Side-chain replacements in a minibinder against a Rhizobiaceae antibiotic biosynthesis monooxygenase

The target, an antibiotic biosynthesis monooxygenase from Rhizobiaceae, is modelled with the sequence: MPHSSALPGNFHLADRPTVFRIDRFTCPRIHWPAFSEKLAFIDEELQQHPDCLLTRVAMTERDDLVYVVTLAEWISRDALLSAKREMAAAYADKGFDPQAFMAERGITGEFATFDTIGF

The starting binder, 72 residues long, has the sequence: MTLKELFDKYVDMMPEEEHKKINILFNNALFDLDFDKSKPEDMAEARQLMKDTAMDYGKKNPGKIDLSKLNQ

The site on the target includes a helical face that runs from a largely basic stretch (R77, L81, K84, R85) through small residues (A88, A89, A92) to D93. A loop (G95, F96, D97) leads on to P98, Q99 and M102, and strands contribute R21, F111, A112 and T113. The binder meets this surface with helix 2, helix 3 and the loop between them.

All structures and binding outcomes described here come from computation rather than experiment. Each mutant is made from, and compared with, the parent sequence, meaning the best binder up to that point. Replacements are always in the binder.

1. Following V11I/F31Y/L49Y, the complex shows improved predicted binding. On binder helix 3, L49 touches only target R85, whereas Y49 also reaches L81 and K84, plausibly because a broad ring can lie across their aliphatic carbons. On helix 2, Y31 keeps target Q99 and F111 but loses P98, and binder N28 shifts its hydrogen bonding from target F96 to D97 and Q99. Position 11, in helix 1, makes no lasting contact with either side chain. The contributions cannot be separated, and all three replacements enter the parent sequence.

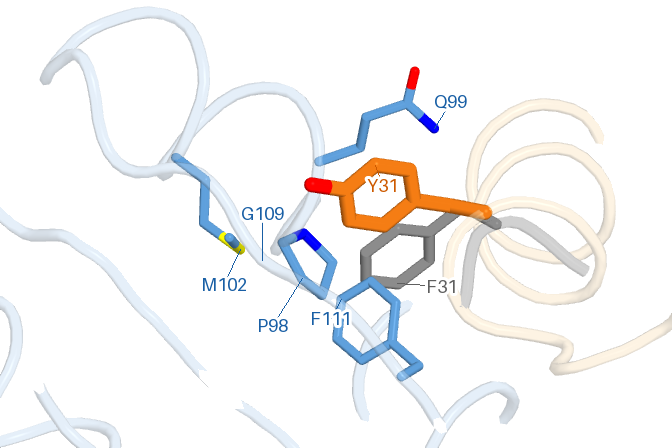
F31Y is shown with the old side chain in gray, the new one in orange, and target P98, Q99, M102, G109 and F111 in blue. Only one of the repeated predictions is pictured each time, with dashes for its possible hydrogen bonds; the description keeps to bonds found in a majority of the models.

2. In predicted binding, the Y31L/L33Q/D52K mutant falls far short of the parent sequence. L31 has no stable hold on the target, where the tyrosine lies against Q99 and F111, while loop position 33 remains marginal. K52 still touches target R85 but puts a positive charge beside it. Lost ring packing and charge repulsion are both plausible causes.

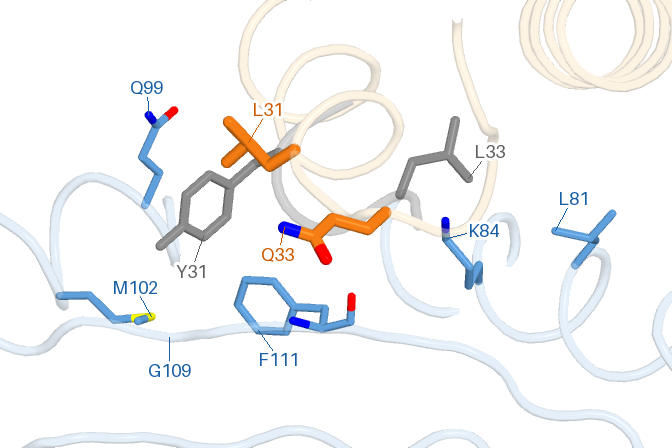
Y31L and L33Q are shown with target L81, K84, Q99 and F111.

3. L25V/D32W/Y49F is predicted to weaken binding greatly. In the binder loop, D32 forms salt bridges with target R21 and K84; W32 gives these up and gains packing against P98 and M102. V25 keeps target A88 but loses A89 and A92, and F49 retains the tyrosine's partners. The added hydrophobic contact apparently cannot repay the losses in charge pairing and helix packing.

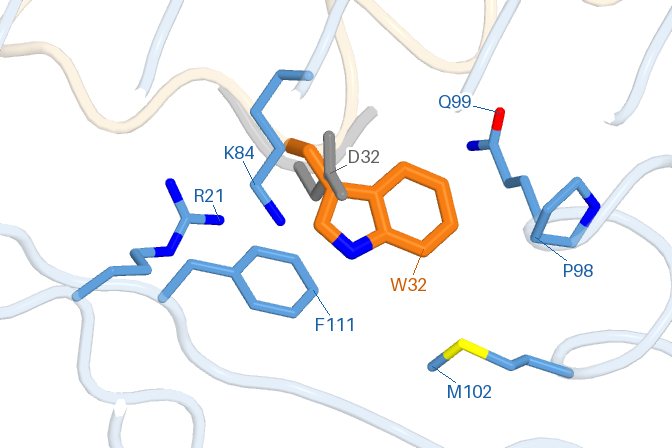
D32W is shown with target R21, K84, P98, M102 and F111.

4. The expectation for I24L/L25I is a large gain in affinity. On helix 2, L24 adds target D97 to the A92 and G95 contacts of isoleucine, while I25 gives up A88 and A89 and keeps A92. Binder N28 returns from target D97 and Q99 to its hydrogen bond with the F96 backbone and its contact with A88, and binder Y31 gains target P98. Since the swap changes branching without changing size, it may let the whole helix seat better. Both replacements are carried into the parent sequence.

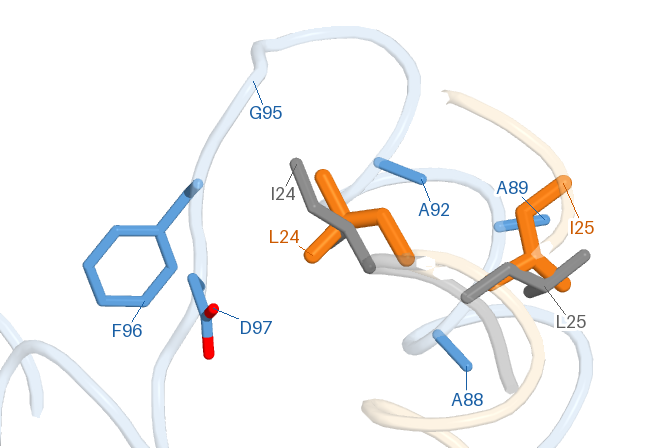
I24L and L25I are shown with target A88, A89, A92, G95, F96 and D97.

5. For I25V/D34I, modelling gives severely impaired binding, with no reliable placement of the binder. In the parent sequence, loop residue D34 rests on target F111 and A112 and hydrogen-bonds to the backbone and side chain of T113. An isoleucine side chain cannot make such bonds, and valine offers less surface to target A92. Either loss could matter, but the new contacts are unknown.

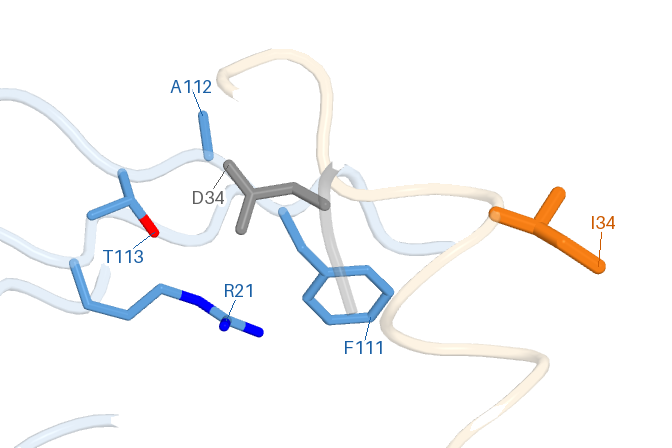
D34I is laid onto the pose of the parent sequence, beside target R21, F111, A112 and T113.

6. Following I25N/T53D, the complex shows greatly impaired predicted binding. No trustworthy arrangement emerges, so interpretation rests on the parent sequence. Asparagine would bring a polar amide to the methyl group of target A92, probably a poor match. An aspartate at position 53 of helix 3 could in principle attract target R85, which threonine only grazes, but it does not rescue the mutant.

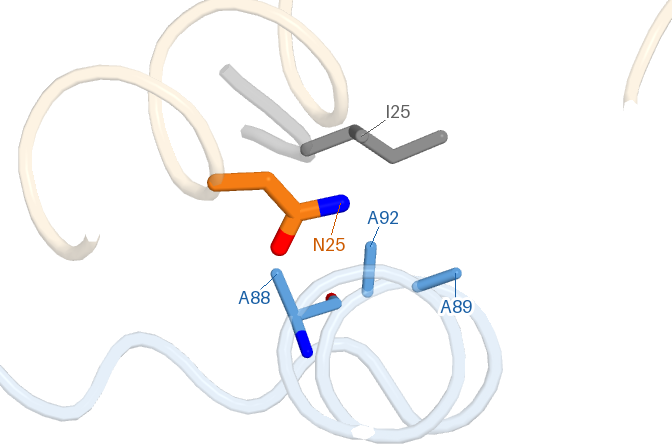
I25N is laid onto the pose of the parent sequence, beside target A88, A89 and A92.

7. The Y31I/T53V mutant's modelled binding underperforms the parent sequence by a wide margin. I31 holds target Q99 but loses P98 and F111, and binder N28 trades its bond to the target F96 backbone for one to D97. V53 sits more firmly on target R85. As with leucine, an aliphatic side chain at 31 seems unable to cover the surface that a ring spans.

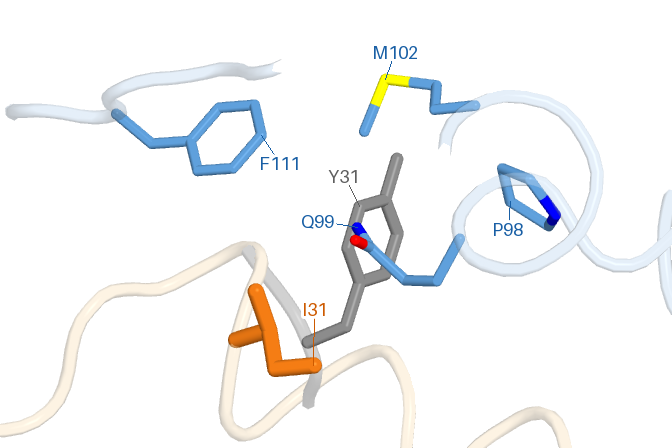
Y31I is shown with target P98, Q99, M102 and F111.

8. L24Q/D32T/D34N sharply weakens predicted binding. T32 substitutes a hydrogen bond to target K84 for the salt bridges to R21 and K84. N34 bonds to the target F111 backbone but leaves A112 and T113. Q24 loses target G95 and bonds to the F96 backbone, which binder N28 releases. Neutral polar groups may be poor substitutes for the loop's carboxylates, although the rearrangement on helix 2 could also contribute.

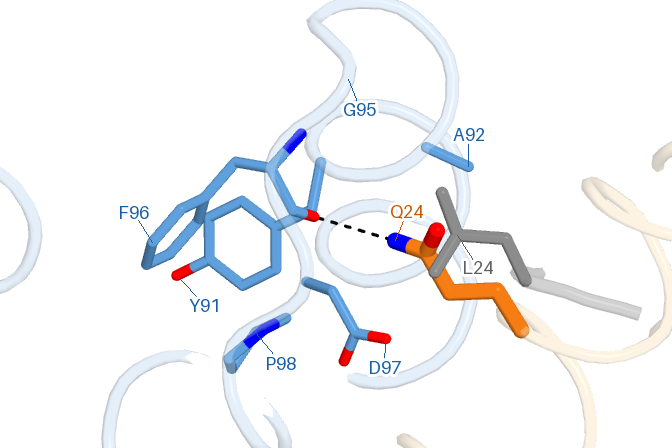
L24Q is shown with target A92, G95, F96 and D97.

9. N28D/Y31M/E45A is expected to bring a large loss in affinity, and its bound geometry cannot be assigned with confidence. D28 lacks the amide donor of asparagine, the likely basis of the bond to the target F96 backbone. M31 removes the ring, and A45, on helix 3, cannot form the glutamate's salt bridge to target R77. Any of these might account for the result.

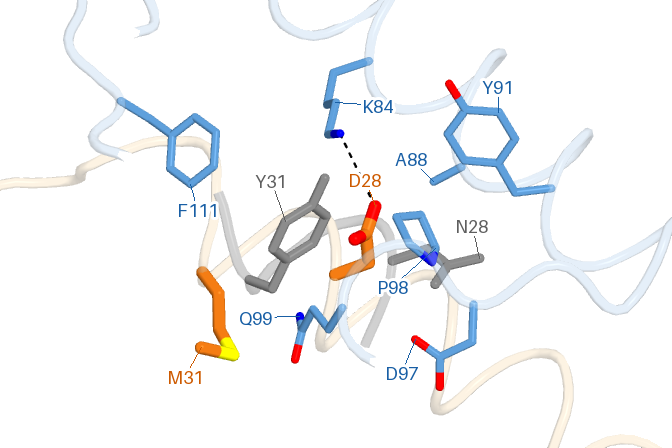
N28D and Y31M are shown with target A88, Y91, D97, P98, Q99 and F111.

10. The computed result for I25T/A29G/Y31F is strongly impaired binding. T25 moves from target A92 to A88 and A89, and F31 exchanges P98 for M102 while keeping Q99 and F111. G29 gains a backbone hydrogen bond to target K84, which alanine only brushes. Glycine and threonine both tend to destabilize helices, so part of the cost may lie within helix 2 itself.

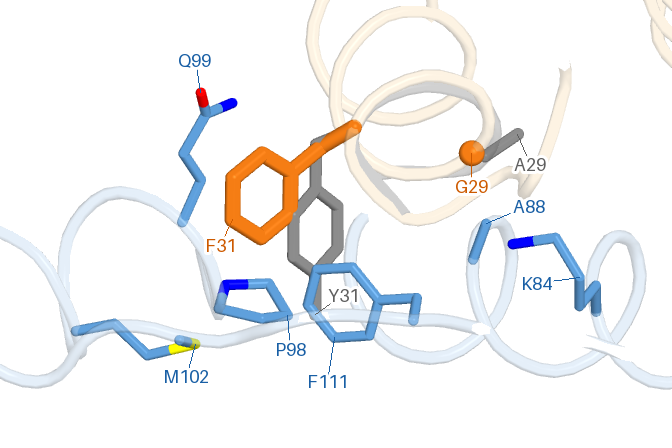
Y31F and A29G are shown with target K84, A88, P98, Q99, M102 and F111.

11. Following L24M/N28I/D34Q, the modelled complex binds much less well. M24 adds target F96, and I28 adds Y91 and A92 while forfeiting the hydrogen bond to the F96 backbone. Q34 keeps target F111 but loses A112 and T113. Wider nonpolar contact again seems unable to compensate for the removal of well-placed polar groups.

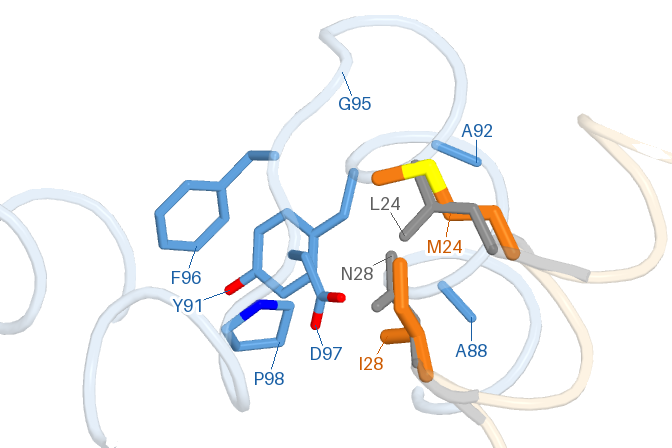
N28I and L24M are shown with target A88, Y91, A92, F96 and P98.

12. The N28W/A29M mutant trails the parent sequence by far in predicted binding. W28 retains target A88 and P98 and spreads onto Y91, Q99 and M102, while M29 scarcely meets A88. The bond to the target F96 backbone disappears, and binder Y31 loses target P98. The indole may therefore crowd its neighbour as well as removing a polar anchor.

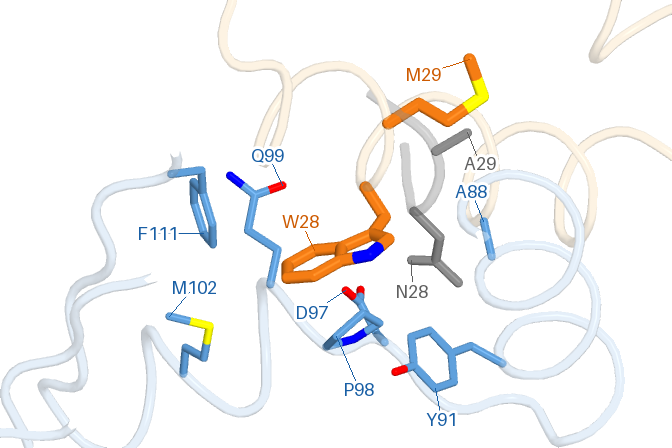
N28W and A29M are shown with target A88, Y91, P98, Q99 and M102.

13. L24I/Y31F/D52E greatly weakens modelled binding. I24 loses target G95, F31 again trades P98 for M102, and E52 preserves the salt bridge to R85. Binder N28 also leaves target A88 and the F96 backbone for D97, and binder D34 loses its bond to the target T113 side chain. So large an effect from conservative replacements suggests that exact seating matters, although no single cause is isolated.

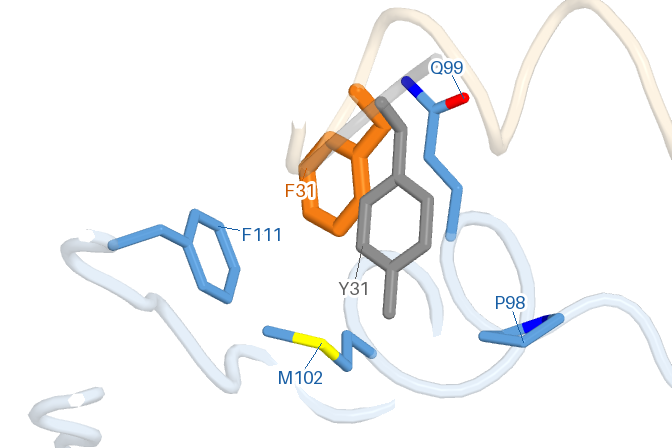
Y31F is shown with target P98, Q99, M102 and F111.

14. The prediction for L33I/D34T/Y49W is a steep drop in affinity, with no dependable bound structure to explain it. In the parent sequence L33 is peripheral, whereas D34 and Y49 are well engaged. Threonine may fail to reproduce the bonds to target T113, and tryptophan may be too bulky against L81, K84 and R85.

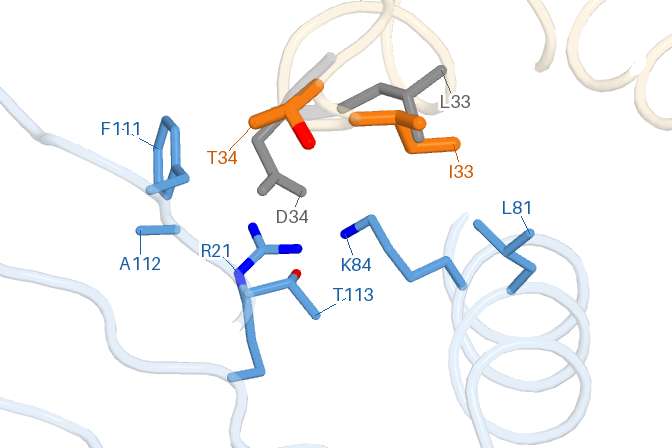
D34T and L33I are shown with target L81, K84, F111, A112 and T113.

15. Modelling of A29M/E45R/Y49L indicates heavily impaired binding. R45 still touches target R77 and L81, but turns the salt bridge with R77 into a close approach of like charges. L49 loses target K84, although M29 now lies against K84, R85 and A88. Repulsion is a likely contributor, alongside the lost bond between binder N28 and the target F96 backbone.

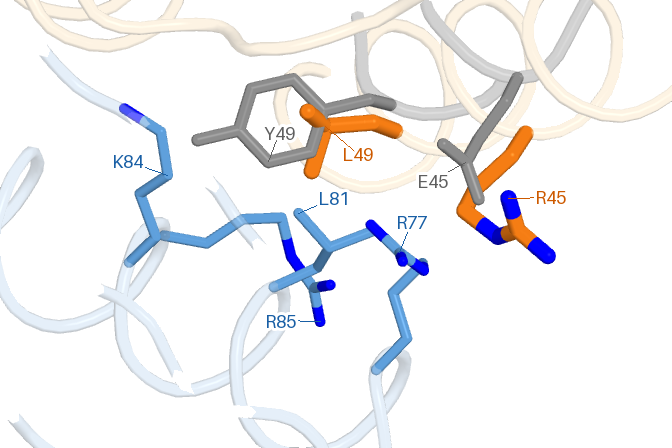
Y49L and E45R are shown with target R77, L81, K84 and R85.

16. Following A29K/E45K, predicted binding is much poorer, and the binder's position is uncertain. Judging from the parent sequence, K29 would sit near target K84, and K45 would face R77 in place of the glutamate that pairs with it. Both add positive charge against a basic surface, which makes repulsion a reasonable inference.

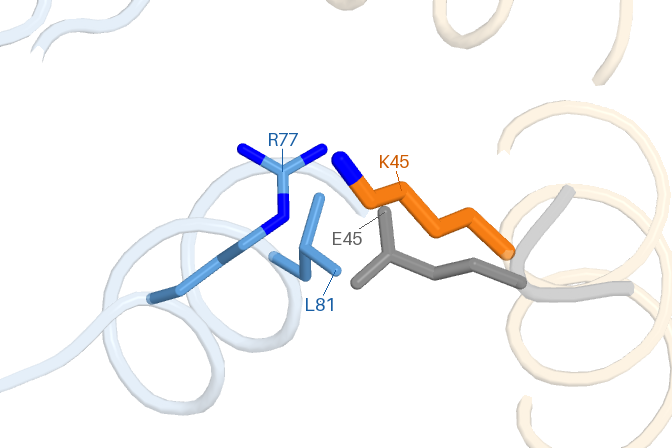
E45K is laid onto the pose of the parent sequence, beside target R77 and L81.

17. The N28V/T53N mutant's computed binding falls well below that of the parent sequence. V28 keeps target A88 and P98 and adds Y91, but its side chain cannot hydrogen-bond to the F96 backbone. N53 makes fuller contact with target R85 than threonine does. With no other contacts changing, the missing bond is the likeliest reason for this large loss, though an effect of N53 is not excluded.

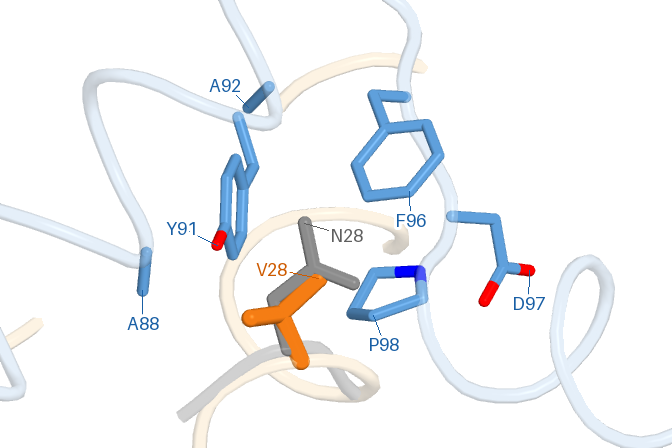
N28V is shown with target A88, Y91, F96 and P98.

The best design overall is mutant 4, which carries V11I/I24L/L25I/F31Y/L49Y relative to the start. It is predicted to bind far better than the starting binder, through a confidently modelled interface.

Its sequence is: MTLKELFDKYIDMMPEEEHKKINLIFNNALYDLDFDKSKPEDMAEARQYMKDTAMDYGKKNPGKIDLSKLNQ

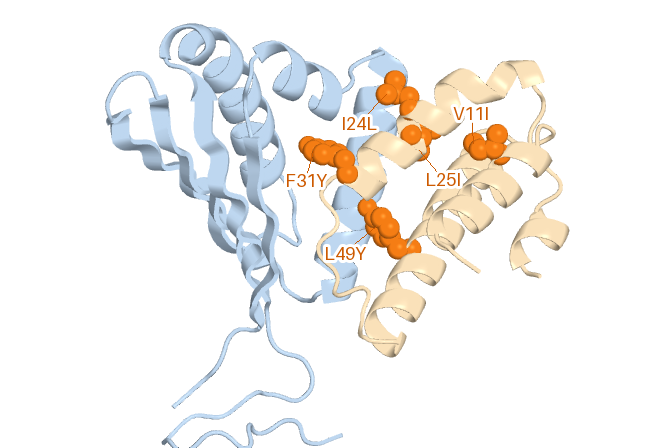
The whole final complex is shown with the target in pale blue, the binder in pale orange, and side chains that differ from the start as orange spheres.

On binder helix 2, the predictions favor precise fit over added bulk. They prefer leucine at 24, against target A92, G95 and D97, together with isoleucine at 25, against A92. Position 28 is best served by asparagine, which can pack against target A88 and P98 while bonding to the F96 backbone. Position 31 suits an aromatic ring, preferably tyrosine, across target P98, Q99 and F111. Binder K21 pairs with target D93, although that position is never varied.

In the loop and helix 3, the predictions favor acidic side chains. Binder D32 pairs with target R21 and K84, binder E45 with target R77, and binder D52 and D56 with target R85, while binder D34 hydrogen-bonds to target T113. Among these charges, tyrosine at 49 covers target L81, K84 and R85.

The predictions disfavor positive charge facing the basic stretch, removal of the loop aspartates, smaller or polar residues at 25, hydrophobic residues at 28 and nonaromatic residues at 31. Because every mutant combines replacements, these preferences are inferred from recurring patterns. The broadest is to avoid gaining nonpolar contact at the expense of an existing hydrogen bond or salt bridge.